The binder covered a long, helical face of a DUF86 domain-containing protein from Gammaproteobacteria, where leucines and other nonpolar side chains lay among arginines and lysines. It was a 69-residue minibinder whose second helix ran along this face, while its first helix supplied salt bridges. All structures and binding effects described here were computed, and none is an experimental finding.

Target sequence: MPNELERLESLSSRFARLSDLLTQKMMRLIDELELTPDGTLLDRIQRAEKRGWVESASYLLQIRELRNLIAHEYAADRMSEIYQAVATLTPTLLAIVPKVIAHAQQLAQQYAQVGKNK

Starting binder sequence: DEESAEEEDAEEEAEMELLELLEEEEEEEEDDDDDDDDERTKGFLRRIDSIIKVNQLRMVLLQISLREL

Predicted structure:
Amino acid sequence: MPNELERLESLSSRFARLSDLLTQKMMRLIDELELTPDGTLLDRIQRAEKRGWVESASYLLQIRELRNLIAHEYAADRMSEIYQAVATLTPTLLAIVPKVIAHAQQLAQQYAQVGKNK
Amino acid sequence: DEESAEEEDAEEEAEMELLELLEEEEEEEEDDDDDDDDERTKGFLRRIDSIIKVNQLRMVLLQISLREL
Repeated sequence: MPNELERLESLSSRFARLSDLLTQKMMRLIDELELTPDGTLLDRIQRAEKRGWVESASYLLQIRELRNLIAHEYAADRMSEIYQAVATLTPTLLAIVPKVIAHAQQLAQQYAQVGKNK
Repeated sequence: DEESAEEEDAEEEAEMELLELLEEEEEEEEDDDDDDDDERTKGFLRRIDSIIKVNQLRMVLLQISLREL
């Protein structure tokens, strides 16, 4: 019981940290490198589908919503539902991240060659 | 087991070091606009590389937590 709760808390914390870094730093960086107009997080999530990082933007929206729920601790019954949803969506998050990284790596190589066309 | 905990601690330490480096790179932006374009480009590329590495480490840590479930 306590060991499982600790594992779920660790999973959820790592889920939230990876989700934040992905959407708030990595995806923003890609937009900057492609000179995309600054927009909302929703715009960024919708572009992720068009960029082929995720099959449907709704998966990334669900991940974002879970990240927000994790940041707000709730009663134990509520937290159990949140933990189960995190465990269910973790494979989806893990599938998205390598695709975004590959995109960023490609852009970094291009940026190094075209540095004056900012 | 202690070996698994030590591995996780090492990866978390590496993550913290990379995050500190990333924050230092962002804070080292100066008002001096006379900086060489080559130096500014190298700084930006290091920032990109650091963000990628933190994502990779966080992905590994998340995978470990999922497996332990």

Every edit refers to the binder. Each mutant was built on and compared with the current lead, initially the starting design.

## Mutant 1

The L45G/I51V/R58I/S65T variant was predicted to bind the target far worse, and no reliable pose emerged. In the lead, L45 had rested on target A108, Y111 and A112, while R58 and S65 had formed hydrogen bonds to the target. Glycine removes a side chain and destabilizes helices, and isoleucine cannot replace arginine's hydrogen bonding, but no single edit could be blamed.

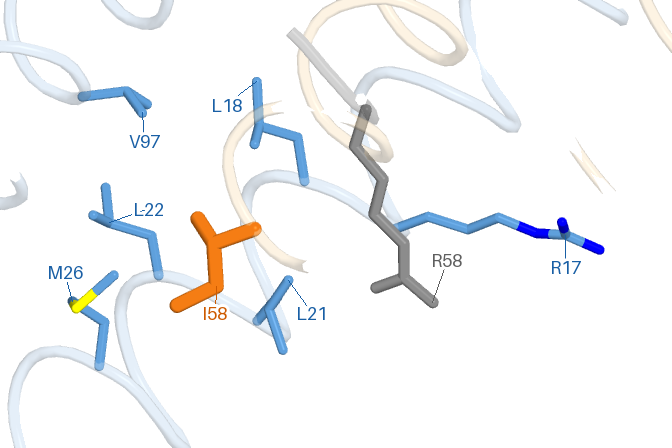
R58I near target R17, L18 and L21, with the variant laid onto the earlier pose (old side chain gray, new orange, target residues blue). These views use one predicted model apiece and draw its polar contacts as dashes; some don't hold up in repeat predictions, and the text doesn't count them.

## Mutant 2

For L66K, predicted affinity was severely compromised. Binder L66 had packed against target T90 and P91, and with lysine there the complex could not be placed with confidence. This lone edit suggested that the patch suited a nonpolar side chain much better than a charged one.

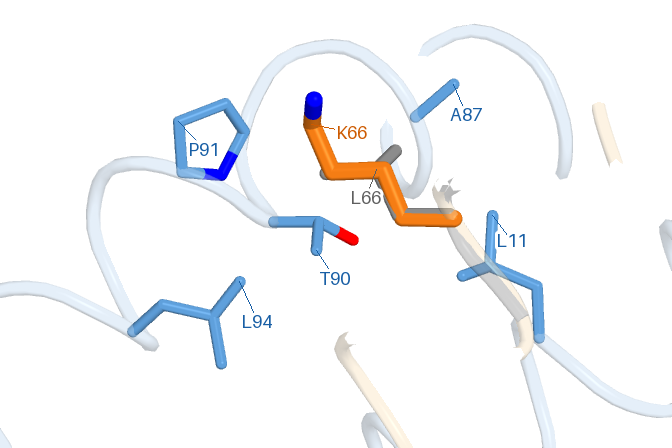
L66K beside target L11, T90 and P91.

## Mutant 3

In the I52T/N55L/L69V variant, the binder's modelled hold on the target was stronger, and it became the current lead. L55 kept asparagine's contacts with target L21, M26 and I101 and added L22 and V97, plausibly because leucine matched this oily pocket better than an amide. V69 reached target R7 and L11 as well as L8, while T52 exchanged its former partners for I101. Individual contributions were not separated.

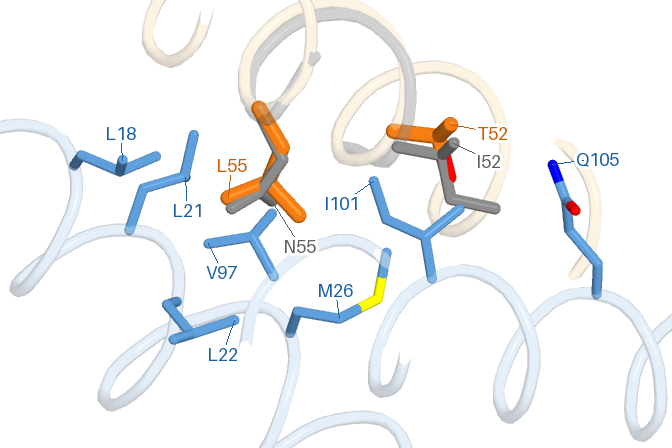
N55L and I52T among target L21, L22, M26, V97 and I101.

## Mutant 4

Between the current lead and E12D/R58M/L61F/E68L, the prediction favored neither. Binder D12 kept the salt bridge to target R14, and F61 kept the backbone hydrogen bond to it. M58 and L68 lost hydrogen bonds to target R17 and R7, respectively, so those bonds appeared dispensable in this combination.

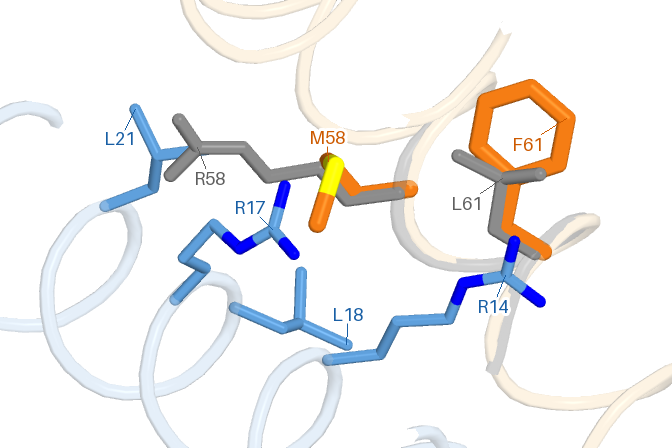
R58M and L61F near target R14, R17 and L21.

## Mutant 5

The L19E/E25A/S65A/E68A variant was expected to bind about equally well. Binder positions 19 and 25 had no lasting target contact. A65 gave up serine's hydrogen bonds to target S10 and R14 but still touched L11, suggesting that a small side chain sufficed. A68 retained the bond to target R7, which ran through the binder's backbone.

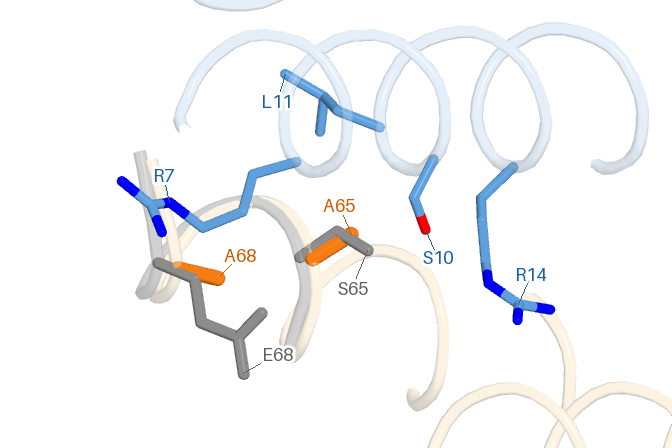
S65A and E68A beside target R7, S10, L11 and R14.

## Mutant 6

Computed affinity for I51L/L55E/M59F fell sharply, and no dependable pose was obtained. The lead's L55 had sat among target L21, L22, M26, V97 and I101, where burying a carboxylate would probably be costly. The altered shapes at binder positions 51 and 59 may also have contributed.

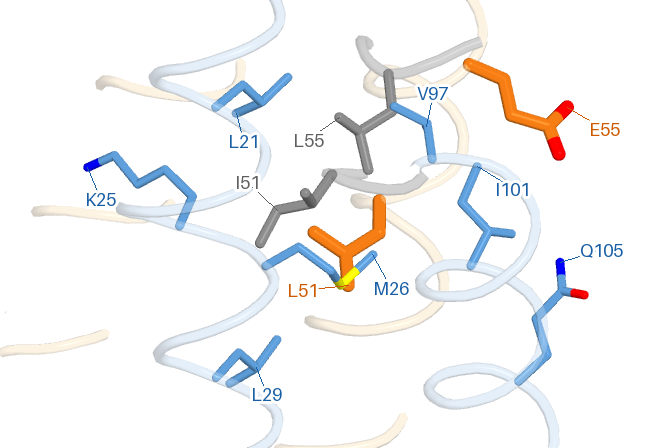
L55E and I51L near target L21, M26 and I101, with the variant laid onto the earlier pose.

## Mutant 7

With R46K/I51T/L66K, the predicted hold was weaker. Binder position 46 stayed clear of the target, and T51 kept isoleucine's partners despite being more polar. K66 still touched target T90 and P91 but lost L11, consistent with the earlier penalty for lysine. Binder R58 also lost its hydrogen bond to target R17 and lay near that residue's like charge.

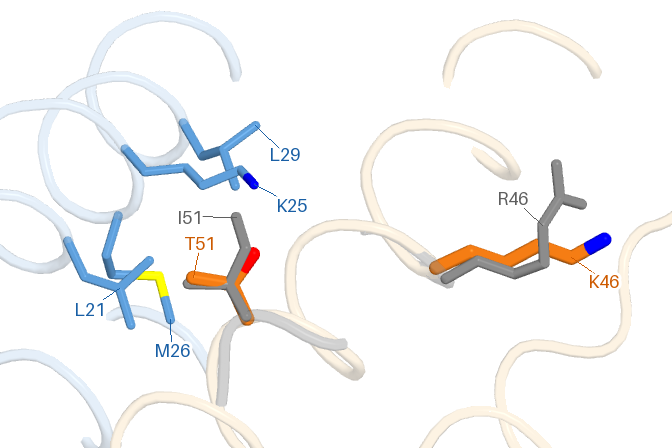
I51T and R46K, with target L21, K25, M26 and L29.

## Mutant 8

Of the current lead and D1P/L61I/L66N, the lead was the better predicted binder. N66 retained only target T90, losing L11 and P91, and I61 lost the backbone hydrogen bond to target R14. Binder position 1 had scarcely met the target, so the shorter, polar side chain at 66 and the change at 61 were the likelier causes.

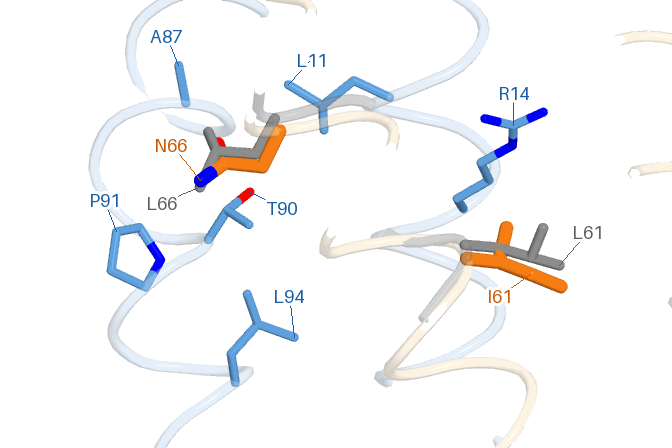
L66N and L61I near target L11, R14, T90 and P91.

## Mutant 9

The F44I variant was predicted to bind better and became the current lead. Isoleucine packed on target L29 and L33, just as phenylalanine had. Nearby, binder L45 gained target L33, and I48 shifted from target A104 and A108 toward M26. The smaller side chain may have let the helix settle more comfortably.

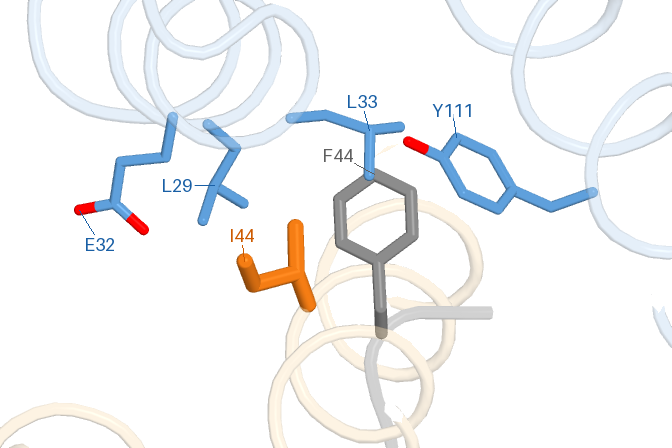
F44I beside target L29, E32 and L33.

## Mutant 10

For L19F/K42I/L45F, predicted affinity was essentially unaltered. I42 newly met target Y111, F45 added target L107 to leucine's contacts, and F19 made no steady contact. This end of the site evidently had room for more nonpolar bulk, though the additions brought no net benefit.

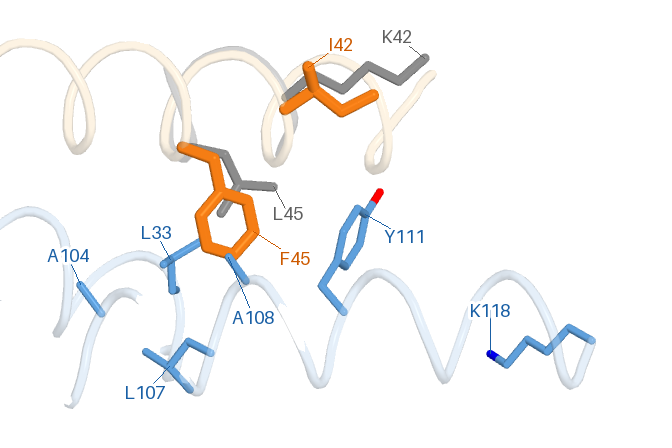
L45F and K42I near target L33, L107, A108 and Y111.

## Mutant 11

In E8Q/L55N/Q56N/L61I, the binder's computed hold was weaker. Restoring asparagine at 55 lost target L22, M26 and I101, supporting a preference for leucine. However, Q8 also reduced a salt bridge with target R14 to a hydrogen bond, and I61 again lost its backbone bond to that arginine. N56, like glutamine, only grazed target I101.

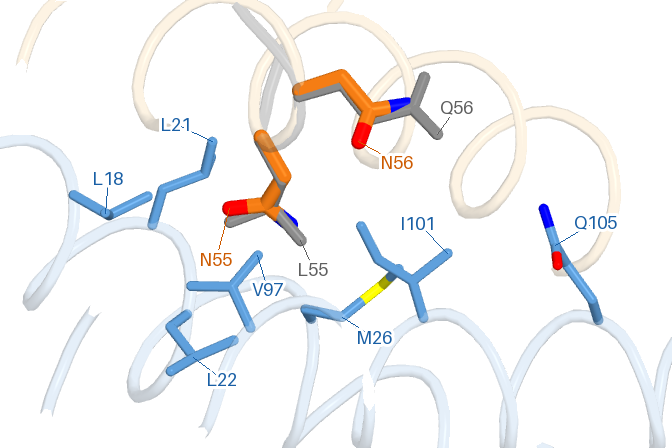
L55N and Q56N near target L21, L22, M26 and I101.

## Mutant 12

Between the current lead and L61A/L66V/E68I/V69L, the prediction favored the lead. V66 kept target T90 but lost L11, A87 and P91, suggesting that nonpolar character was insufficient without leucine's reach. I68 lost the backbone bond to target R7, whereas A61 and L69 preserved their predecessors' contacts.

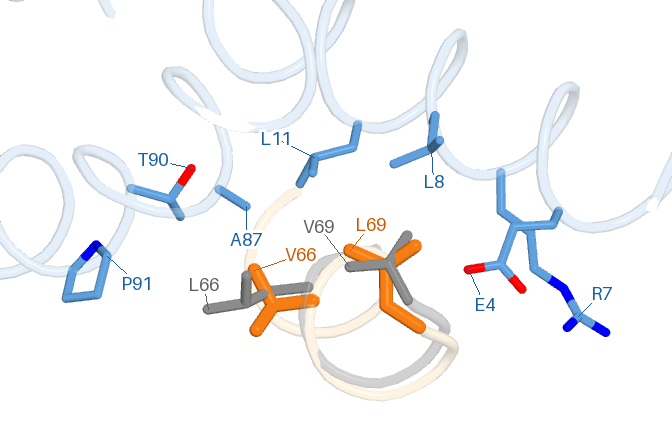
V69L and L66V near target R7, L8, L11, T90 and P91.

## Mutant 13

The Q63R variant was expected to bind about as well as the current lead. Arginine packed on target L94 as glutamine had, presumably through the aliphatic stem common to both, and the added charge found no partner.

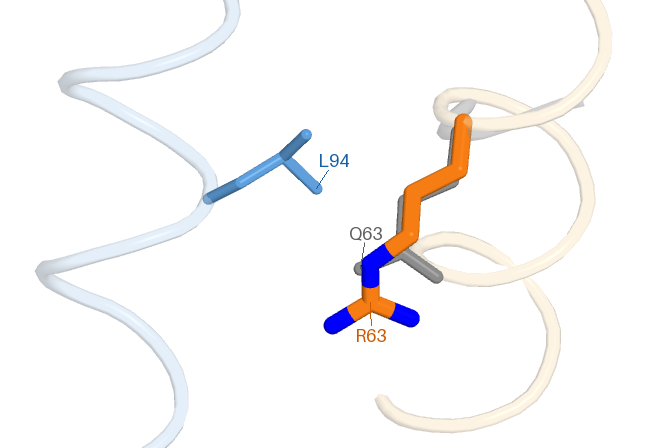
Q63R beside target L94.

## Mutant 14

Predicted affinity for E12L/L45V/I48A/L55M was compromised. A48 barely reached target M26 and L29, V45 lost target L33, and M55 traded target I101 for L18. The salt bridges from binder positions 8 and 12 to target R14 also disappeared. Thinner packing along the second helix was a plausible cause, although the effects could not be disentangled.

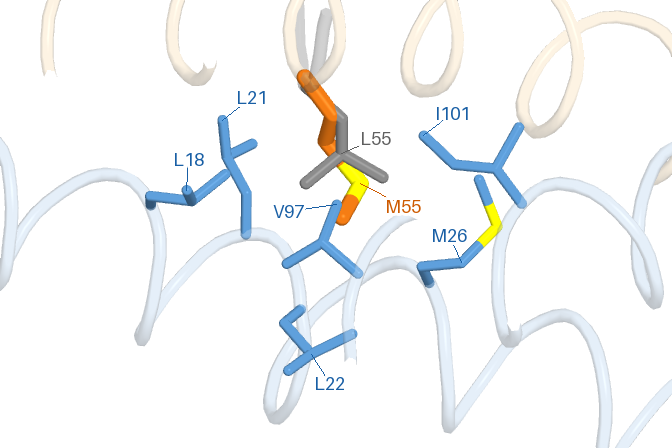
L55M among target L18, L21, L22, M26, V97 and I101.

## Mutant 15

With E12N/Q56M/R58E, the modelled hold was about unchanged. E58 replaced a hydrogen bond to the backbone of target R17 with a salt bridge to its side chain, and M56 packed on target I101. The first helix lost its salt bridges to target R14 and K25, so these were either minor or offset by the gains.

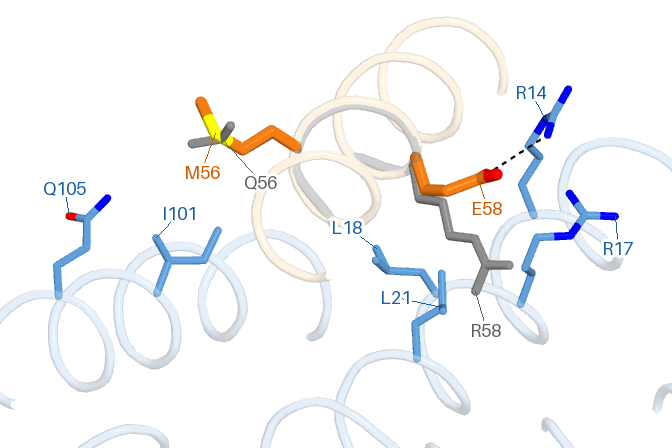
R58E and Q56M near target R17, L21 and I101.

## Mutant 16

Of the current lead and E11I/T41Q/V54I/M59E, the better predicted binder was the variant, which took over as lead. Q41 and I54 remained on target Y111 and L21, respectively, and binder I11 made no steady contact. E59 kept target L94 and V97 but lost L18 and P98, while binder I44 gained target E32. These contacts did not readily explain the improvement.

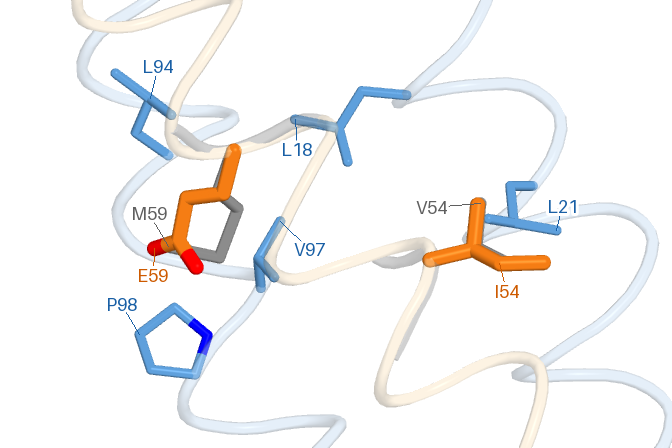
M59E and V54I near target L21, L94 and V97.

## Mutant 17

The I44W/S65W/L66V variant was predicted to bind far worse. W44 exchanged target E32 for Y111, W65 lost the hydrogen bonds to target S10 and R14, and V66 lost target P91. Since alanine at 65 had shed the same bonds without an overall penalty, tryptophan's bulk at either position and the shortened side chain at 66 seemed likelier explanations.

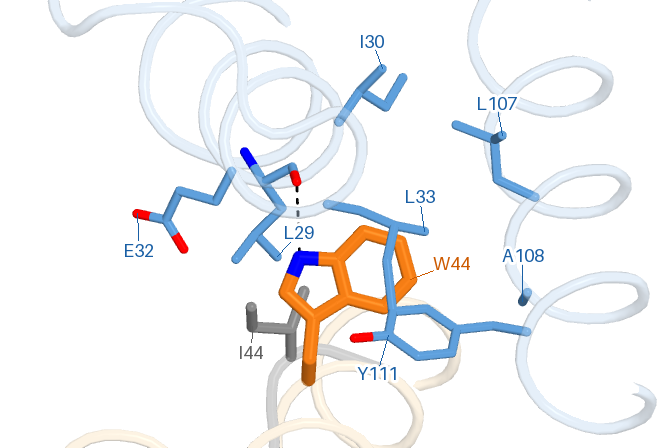
I44W near target L29, E32, L33 and Y111.

## Mutant 18

For D38E/D49A/I51V, computed affinity was essentially unaltered. E38 lost the salt bridge to target K118, while binder R47 gained one to target E32, and position 49 remained without a steady partner. V51 kept target L21, K25 and M26 and added L29, making it an unlikely sole cause of the first mutant's decline.

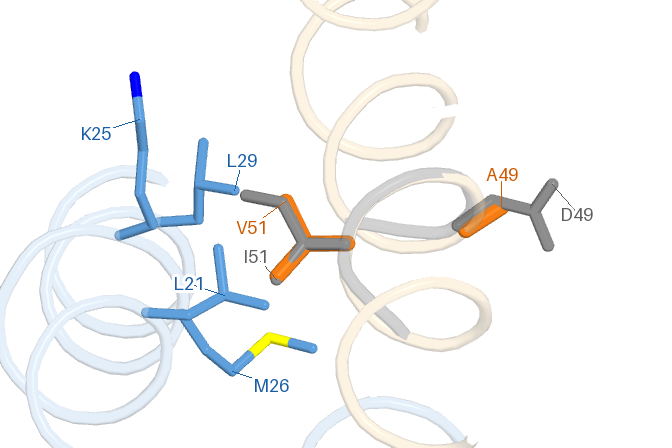
I51V and D49A, with target L21, K25, M26 and L29.

## Mutant 19

In the M16A variant, the predicted hold was about unchanged. Neither methionine nor alanine made a lasting contact with the target. Elsewhere, binder D38 lost its salt bridge to target K118 and R40 formed one to target E32, with no apparent net effect.

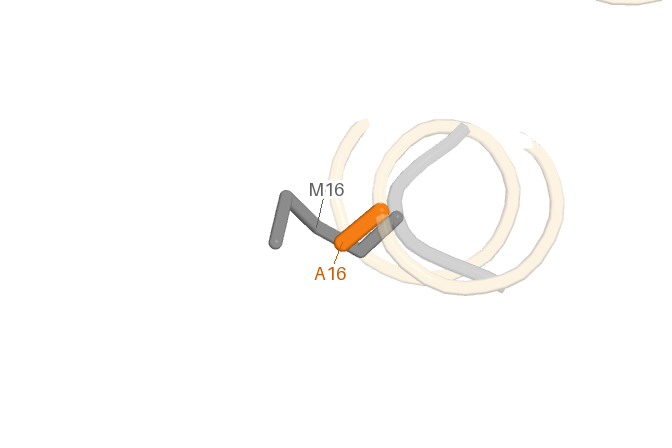
M16A, with no target residue close enough to be drawn.

## The resulting design

The best design was mutant 16, which carried E11I/T41Q/F44I/I52T/V54I/N55L/M59E/L69V relative to the start. It was predicted to bind far better than the starting design, with a confidently modelled interface.

Final binder sequence: DEESAEEEDAIEEAEMELLELLEEEEEEEEDDDDDDDDERQKGILRRIDSITKILQLREVLLQISLREV

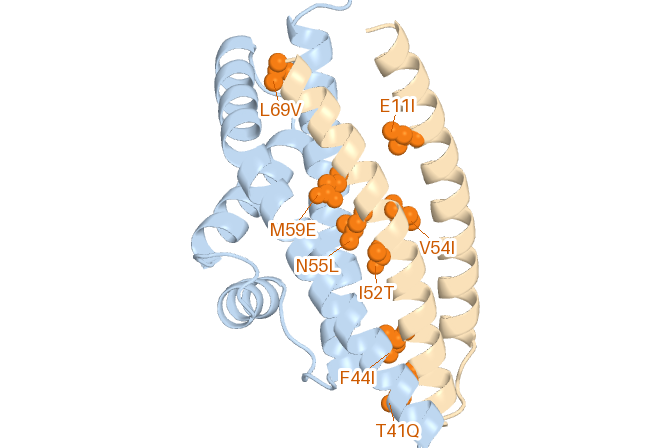
The final complex, with the target pale blue, the binder pale orange and side chains differing from the start as orange spheres.

The predictions favored well-fitted nonpolar side chains along the binder's second helix. Single edits supported isoleucine over phenylalanine at 44, against target L29 and L33, and leucine over lysine at 66, against target T90 and P91. Combined edits pointed to leucine at 55, among target L21, L22, M26 and I101, to substantial nonpolar side chains at 45 and 48, and to a small residue at 65. Isoleucine or valine served at 51, and leucine or phenylalanine at 61. Binder L62, on target R14, F15, T90 and L94, was never varied.

The predictions were more tolerant at binder positions 58, 59 and 63, which accepted charged side chains, and individual salt bridges appeared exchangeable. They disfavored polar or charged residues at 55 and 66 and, on the evidence of combined edits only, shortening at 45, 48 or 66, isoleucine at 61, and tryptophan at 44 and 65.